Client: The target, a DUF86 domain-containing protein from Sphingomonadaceae, is: MGRPLTDLDLRLAAELDHARDMLVMMGDELSTDFAVVSRHGLSLQAIDIVGQMLGHIANVVRSEDRPHAVEQIGMCDLKAKLSRAA
The starting nanobody is: QVQLQESGGGLVQAGGSLRVSCAASGRSVSDLIMAWFRQAPGKEREFLAAMGLAGFTVYGDSVRGRFTISRDYAKNSVDLQLDGLRPEDTAVYYCAADDNGFVRLLGGEADYWGQGTQVTVSS

Backbone model:
Amino acid sequence: MGRPLTDLDLRLAAELDHARDMLVMMGDELSTDFAVVSRHGLSLQAIDIVGQMLGHIANVVRSEDRPHAVEQIGMCDLKAKLSRAA
Amino acid sequence: QVQLQESGGGLVQAGGSLRVSCAASGRSVSDLIMAWFRQAPGKEREFLAAMGLAGFTVYGDSVRGRFTISRDYAKNSVDLQLDGLRPEDTAVYYCAADDNGFVRLLGGEADYWGQGTQVTVSS
Repeated sequence: MGRPLTDLDLRLAAELDHARDMLVMMGDELSTDFAVVSRHGLSLQAIDIVGQMLGHIANVVRSEDRPHAVEQIGMCDLKAKLSRAA
Repeated sequence: QVQLQESGGGLVQAGGSLRVSCAASGRSVSDLIMAWFRQAPGKEREFLAAMGLAGFTVYGDSVRGRFTISRDYAKNSVDLQLDGLRPEDTAVYYCAADDNGFVRLLGGEADYWGQGTQVTVSS
């Protein structure tokens, strides 16, 4: 069910959000040049996917009800991996 | 599945502004890669802007600096703010969404399309 959050849990989530923010900043900078977007679209797509993954993982880590937080994930592959029971 | 509905089009004077909105149903806009296109009669559909899943943005060269894409999670919509409008911006504006196909959207392909909203800019 719910579990107590620790200061470490909150700091881990914050670092994941920071990493996501760095990827978003990188994507924004690279995407100002449409030639880069055209040539490297798959790399920009990968940056986008990883950024979203980091954000979702951060939300799970900071949640008092982690199974509920996992259910809110829209990325199907990530949700499935995090929902596996031990 | 996902349904997209554009709104906010209309008639505006050159130099004016409009905000077009794309409401999504069936899925959260946070789970969709969303983009805006436009098409004038007799012309090919033109990519305008896209927003990735993580939130970074891409703009076509013709609209960079004038148009701004944003998400509104409360309304479950993706909006395009159209500033500095010119008569050549006259077109039907289309919203599009795709599950994981950021590159597909840049190529003009998408899983879901709206019906479009007319923007007319008079000189």
Where do they meet?

Consultant: Mainly on the target's helices. The binder's CDR2 lies against target D28, L44 and D48, and its CDR3 against G41, L42 and Q45. Numbering is sequential along each chain, not an antibody scheme. All structures and binding outcomes here are predictions from modeled complexes, not measurements.

Client: Briefly, what do binder mutations N100T and F102N do to binding?

Consultant: They impair it severely in the prediction, leaving no reliable pose. Both original CDR3 residues make backbone hydrogen bonds to target Q45, and F102 also rests against L44 and Q45. Changing both may unsettle that loop.

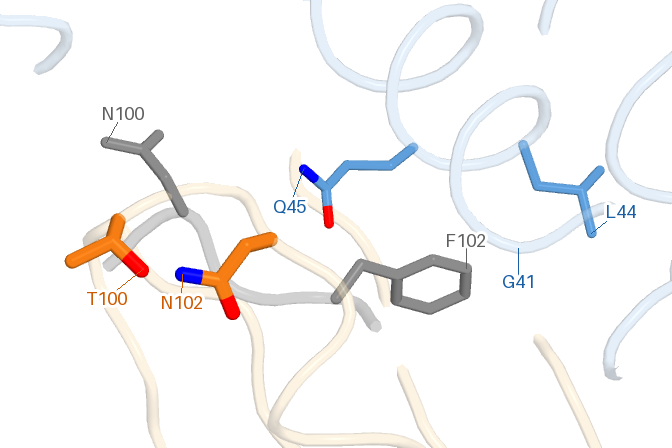
F102N and N100T overlaid on the parent's pose near target G41, L44 and Q45, with old side chains gray, new ones orange and target residues blue. The close-ups each come from a single predicted structure, whose polar contacts are dashed; the text counts only contacts that most of the models share.

Client: In which direction do G52I and L53Q push binding?

Consultant: Sharply downward, with no dependable complex predicted. In CDR2, G52 only grazes target D48, while L53 leans on target Q52 and bonds to D48 through its backbone. Polar glutamine may replace that leucine poorly.

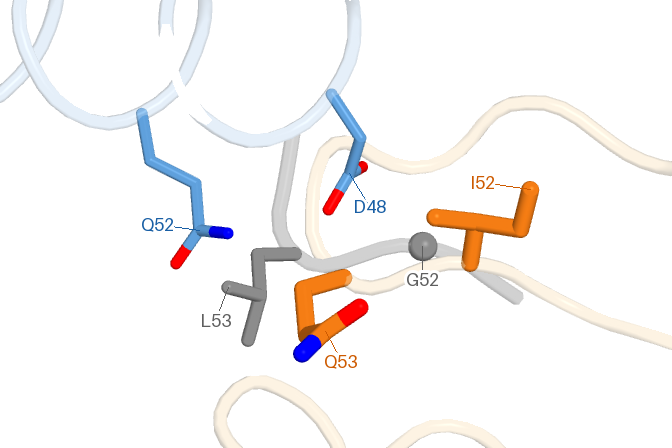
L53Q and G52I with target D48 and Q52.

Client: Against the parent, does S30Y with L53D improve binding?

Consultant: No, predicted binding declines steeply and the placement is uncertain. S30, in CDR1, has a backbone hydrogen bond to target Q52. Aspartate at 53 would bring negative charge near target D48, a plausible repulsion.

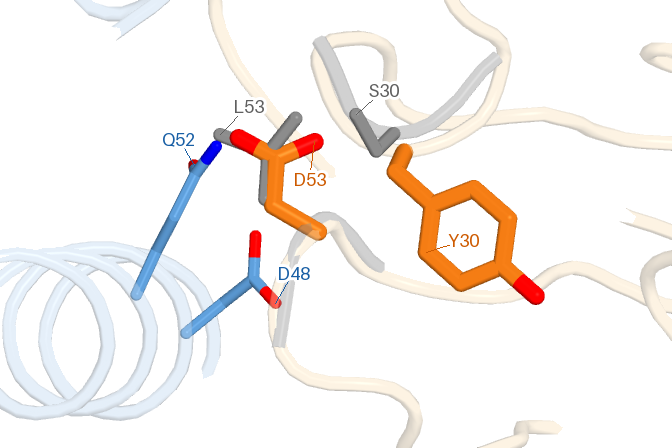
L53D and S30Y with target D48 and Q52.

Client: After A54Y and F56Y, how well does it bind?

Consultant: Probably far less well, as no convincing pose emerges. A54 sits against target D48 and G51, where a ring may not fit. F56 covers target G27, D28, L44 and D48, and an added hydroxyl could be awkward there.

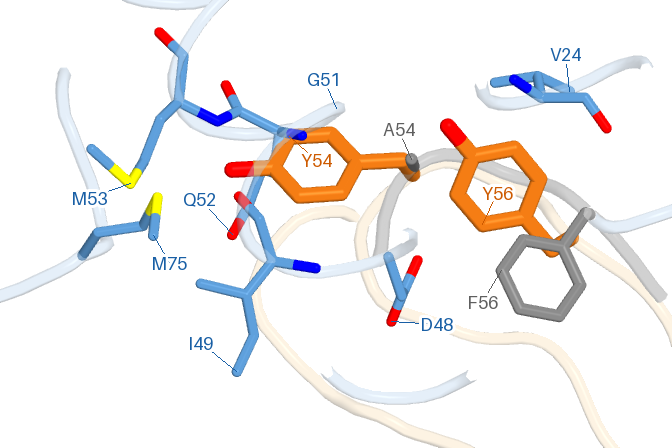
F56Y and A54Y overlaid on the parent's pose near target V24, D48, G51 and Q52.

Client: Do S30L, F56R and G101T make the association less stable?

Consultant: Yes, much less by prediction, with no settled arrangement. S30 bonds to target Q52, and G101 just brushes Q45. Losing F56's broad aromatic contact is my main suspect, though the three effects are inseparable.

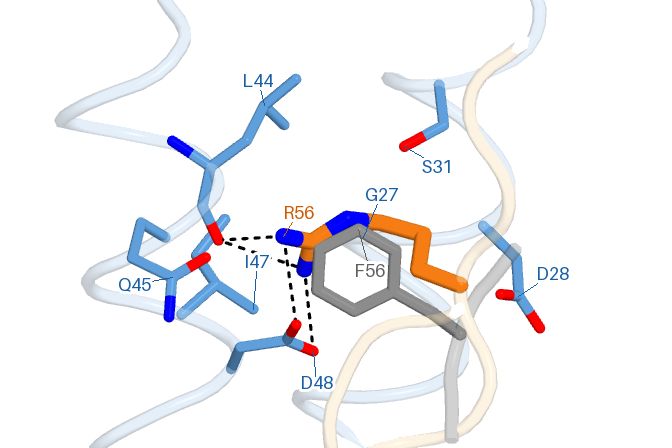
F56R with target G27, D28, L44 and D48.

Client: Briefly, G52F with L53V, and binding?

Consultant: Predicted binding improves, and this candidate becomes the parent. F52 lies against target L44 and D48, apparently filling space that glycine leaves empty. V53 preserves leucine's contacts with target D48 and Q52. Binder F56 also gains target I47, and F102 gains V37 and G41.

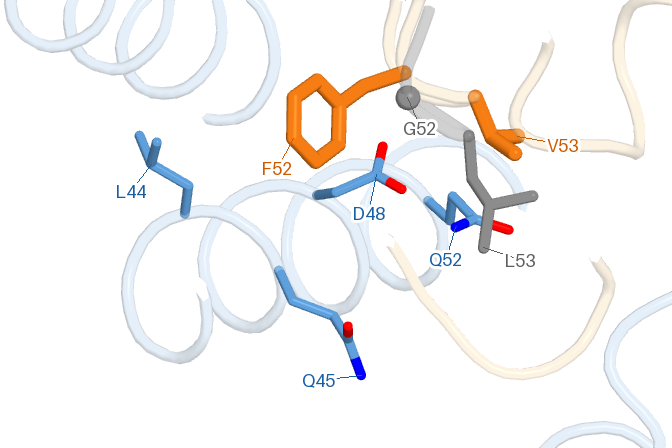
L53V and G52F with target L44, Q45, D48 and Q52.

Client: Which way do G55P and F56P push binding?

Consultant: Far downward in the model, which finds no trustworthy pose. G55 skims target V24, while F56 now spans V24, G27, D28, L44, I47 and D48. Consecutive prolines remove that ring and probably distort CDR2.

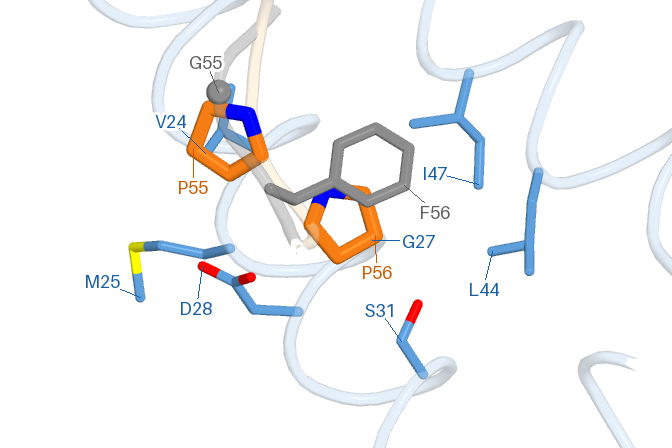
F56P and G55P overlaid on the parent's pose near target V24, G27, D28 and L44.

Client: Compared with the parent, does F52N with A54S bind better?

Consultant: No, it is predicted to bind much worse, without a clear docking position. Asparagine gives up F52's ring against target L44 and D48, and serine adds a hydroxyl beside G51. This patch may prefer nonpolar partners.

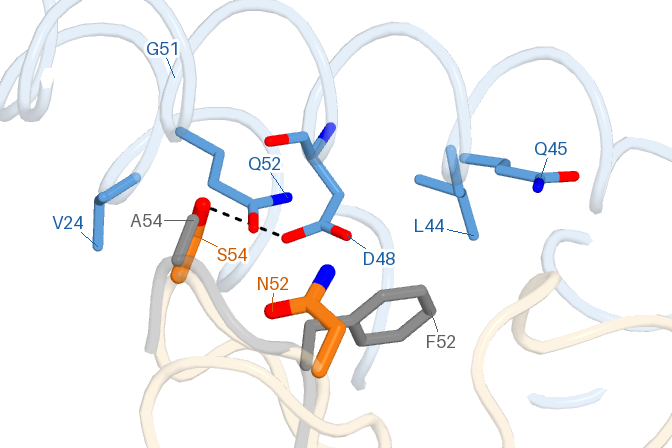
A54S and F52N with target L44, D48 and G51.

Client: How well does it bind after G55V, F56Y and Y59D?

Consultant: Probably much less well; the modeled placement is unreliable. G55 and Y59 hardly reach target V24 and F34, respectively, so they have little contact to lose. Valine might strain the loop, or tyrosine might suit F56's site poorly.

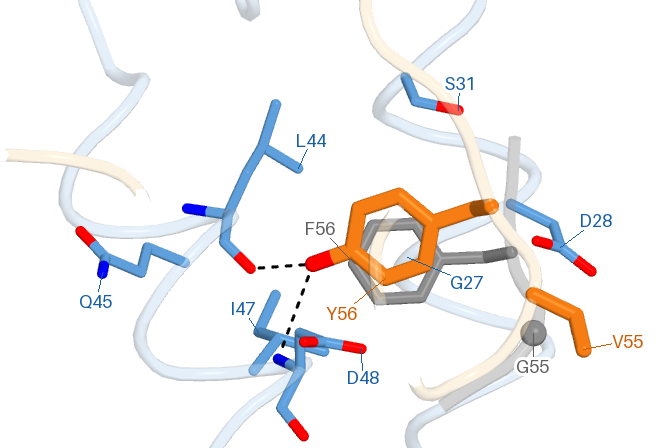
F56Y and G55V with target G27, D28, L44 and I47.

Client: Do F52L, F56R and V58I destabilize the association?

Consultant: Yes, greatly in the prediction, and no credible pose remains. Both rings contacting target L44 disappear, which probably matters more than enlarging V58 against target S31, F34 and V37.

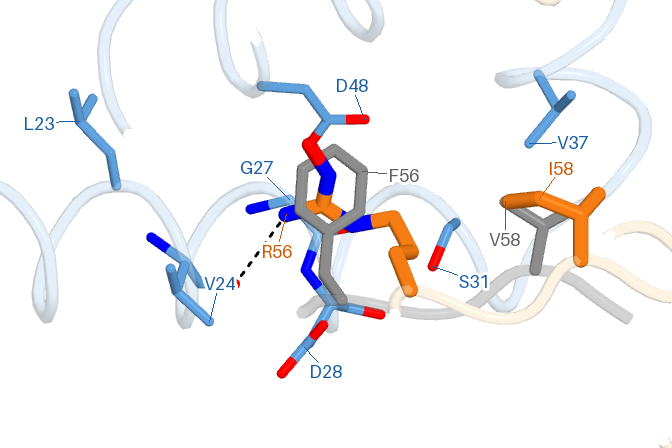
F56R and V58I with target G27, D28, S31 and V37.

Client: Briefly, the effect of G55Y and F56D?

Consultant: A large predicted impairment, with the complex poorly defined. Tyrosine adds bulk where glycine skims target V24. Aspartate replaces a ring with negative charge between target D28 and D48, which likely repel it.

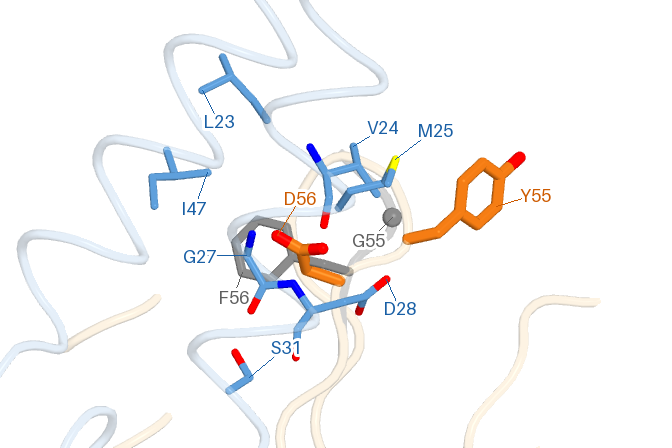
F56D and G55Y overlaid on the parent's pose near target V24, G27, D28 and I47.

Client: Where do V53L, T57K and V103T take binding?

Consultant: Downward, by prediction. L53 retains valine's contacts and adds packing against target D48, and T103 still meets G41 and L42. The backbone hydrogen bond at 57 moves from target D28 to S31, and binder F56 loses target V24. These small shifts don't clearly explain the decline.

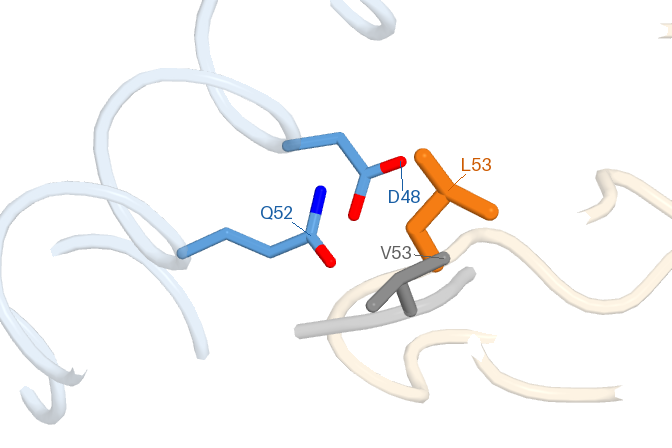
V53L with target D48 and Q52.

Client: Does the candidate with V53S, A54H and V103E improve on the parent?

Consultant: No, computed binding falls heavily, and no pose is secure. Serine offers target Q52 less surface, histidine may crowd G51, and glutamate puts charge where V103 meets G41 and L42. Any of them could contribute.

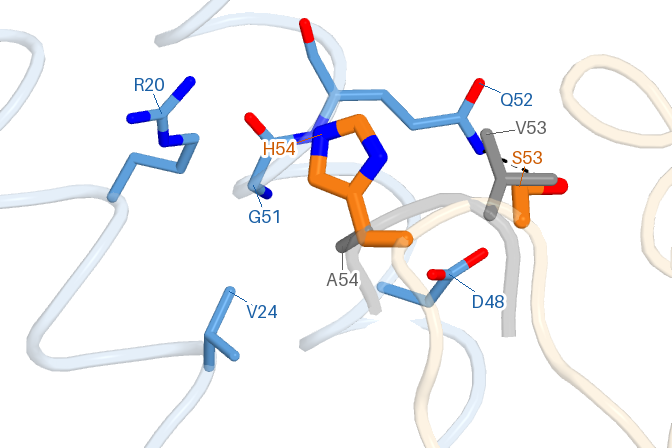
A54H and V53S with target D48, G51 and Q52.

Client: After F56W, D99G and F102T, how well does it bind?

Consultant: Probably better, so this is the new parent. W56 keeps phenylalanine's contacts, adds target S31 and hydrogen-bonds to D28, suiting a patch that is both nonpolar and acidic. G99 grazes target G74 and M75, whereas aspartate has no steady partner. T102 gives up V37 and G41 but keeps the backbone bond to Q45.

The pose also shifts: binder R27 reaches target G74 and binder I33 meets Q45, while binder F47 leaves target F34. No single mutation can take the credit.

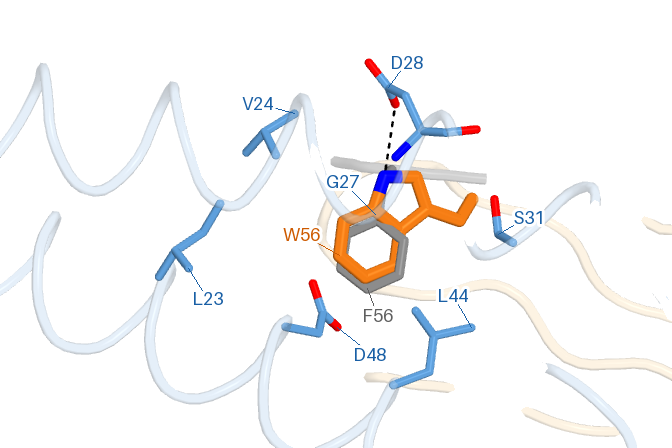
F56W with target V24, D28, S31, L44 and D48.

Client: Do I33R and V103E make the association less stable?

Consultant: No, it is predicted to become more stable, and both carry forward. In CDR1, I33 merely rests on target Q45. R33 lies along target D48 and I49, forms a salt bridge with D48 and hydrogen-bonds to Q52. Binder D31 gains hydrogen bonds to target Q52 and H56.

E103 trades valine's packing on target L42, Q45, A46 and I49 for a backbone bond to Q45. Since V103E also appears in a much weaker candidate, I suspect arginine drives the gain.

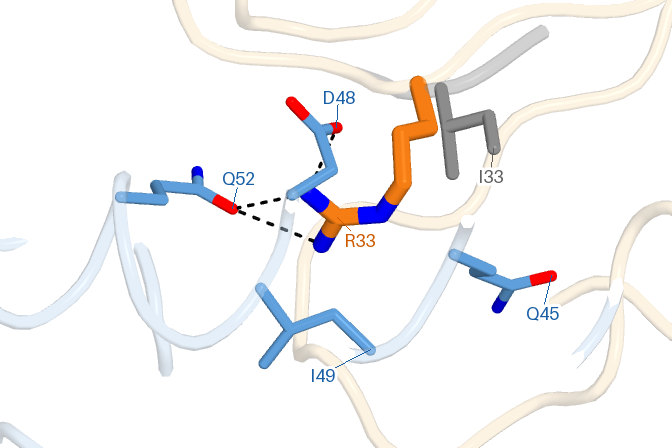
I33R with target Q45, D48, I49 and Q52.

Client: Briefly, what about R33Y with G101M?

Consultant: They badly impair predicted binding, and the parent stays. Y33 touches target Q45 and hydrogen-bonds to D48, but cannot form the salt bridge. Where glycine grazes target I49, M101 contacts V37 and makes backbone bonds to L42 and Q45. The pose shifts, and binder R27 loses target G74. The new contacts apparently cannot offset the CDR1 losses.

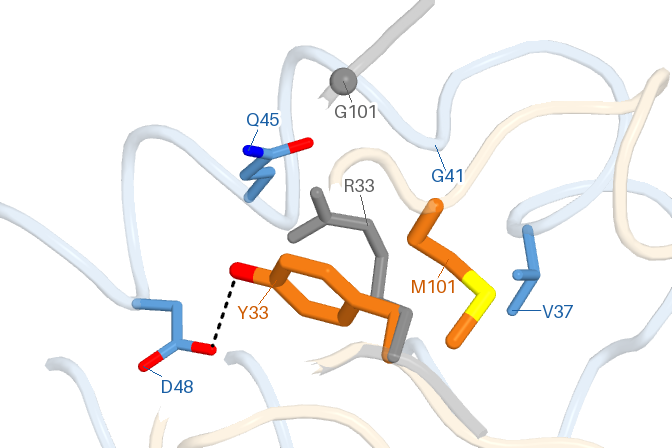
R33Y and G101M near target V37, G41, Q45 and D48, with the parent overlaid on the new pose.

Client: Which design is best overall?

Consultant: The one carrying I33R, G52F, L53V, F56W, D99G, F102T and V103E, predicted to bind far better than the start, with a confidently modeled interface: QVQLQESGGGLVQAGGSLRVSCAASGRSVSDLRMAWFRQAPGKEREFLAAMFVAGWTVYGDSVRGRFTISRDYAKNSVDLQLDGLRPEDTAVYYCAADGNGTERLLGGEADYWGQGTQVTVSS

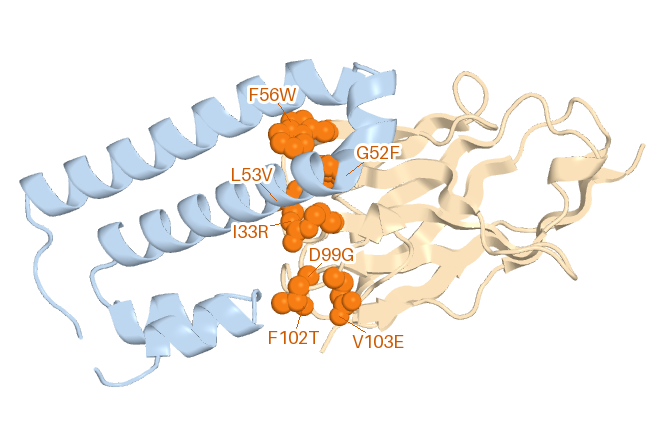
The final complex, target pale blue and binder pale orange, with side chains that differ from the start as orange spheres.

Client: What does this target want from a binder?

Consultant: The predictions favor surrounding target D48 and covering the neighboring nonpolar surface. That means arginine at binder 33 for the salt bridge, phenylalanine at 52 against target L44, and tryptophan at 56 reaching from target V24 to D48. They favor valine at 53 and alanine at 54, whose backbones bond to D48. Binder R27 and D31 add hydrogen bonds, and CDR3 holds target Q45 largely through its backbone.

Since mutations come in groups, the warnings are inferences. The predictions discourage polar residues at 53, enlarging 54 or 55, removing arginine at 33, and exchanging the ring at 56 for proline or a charged side chain.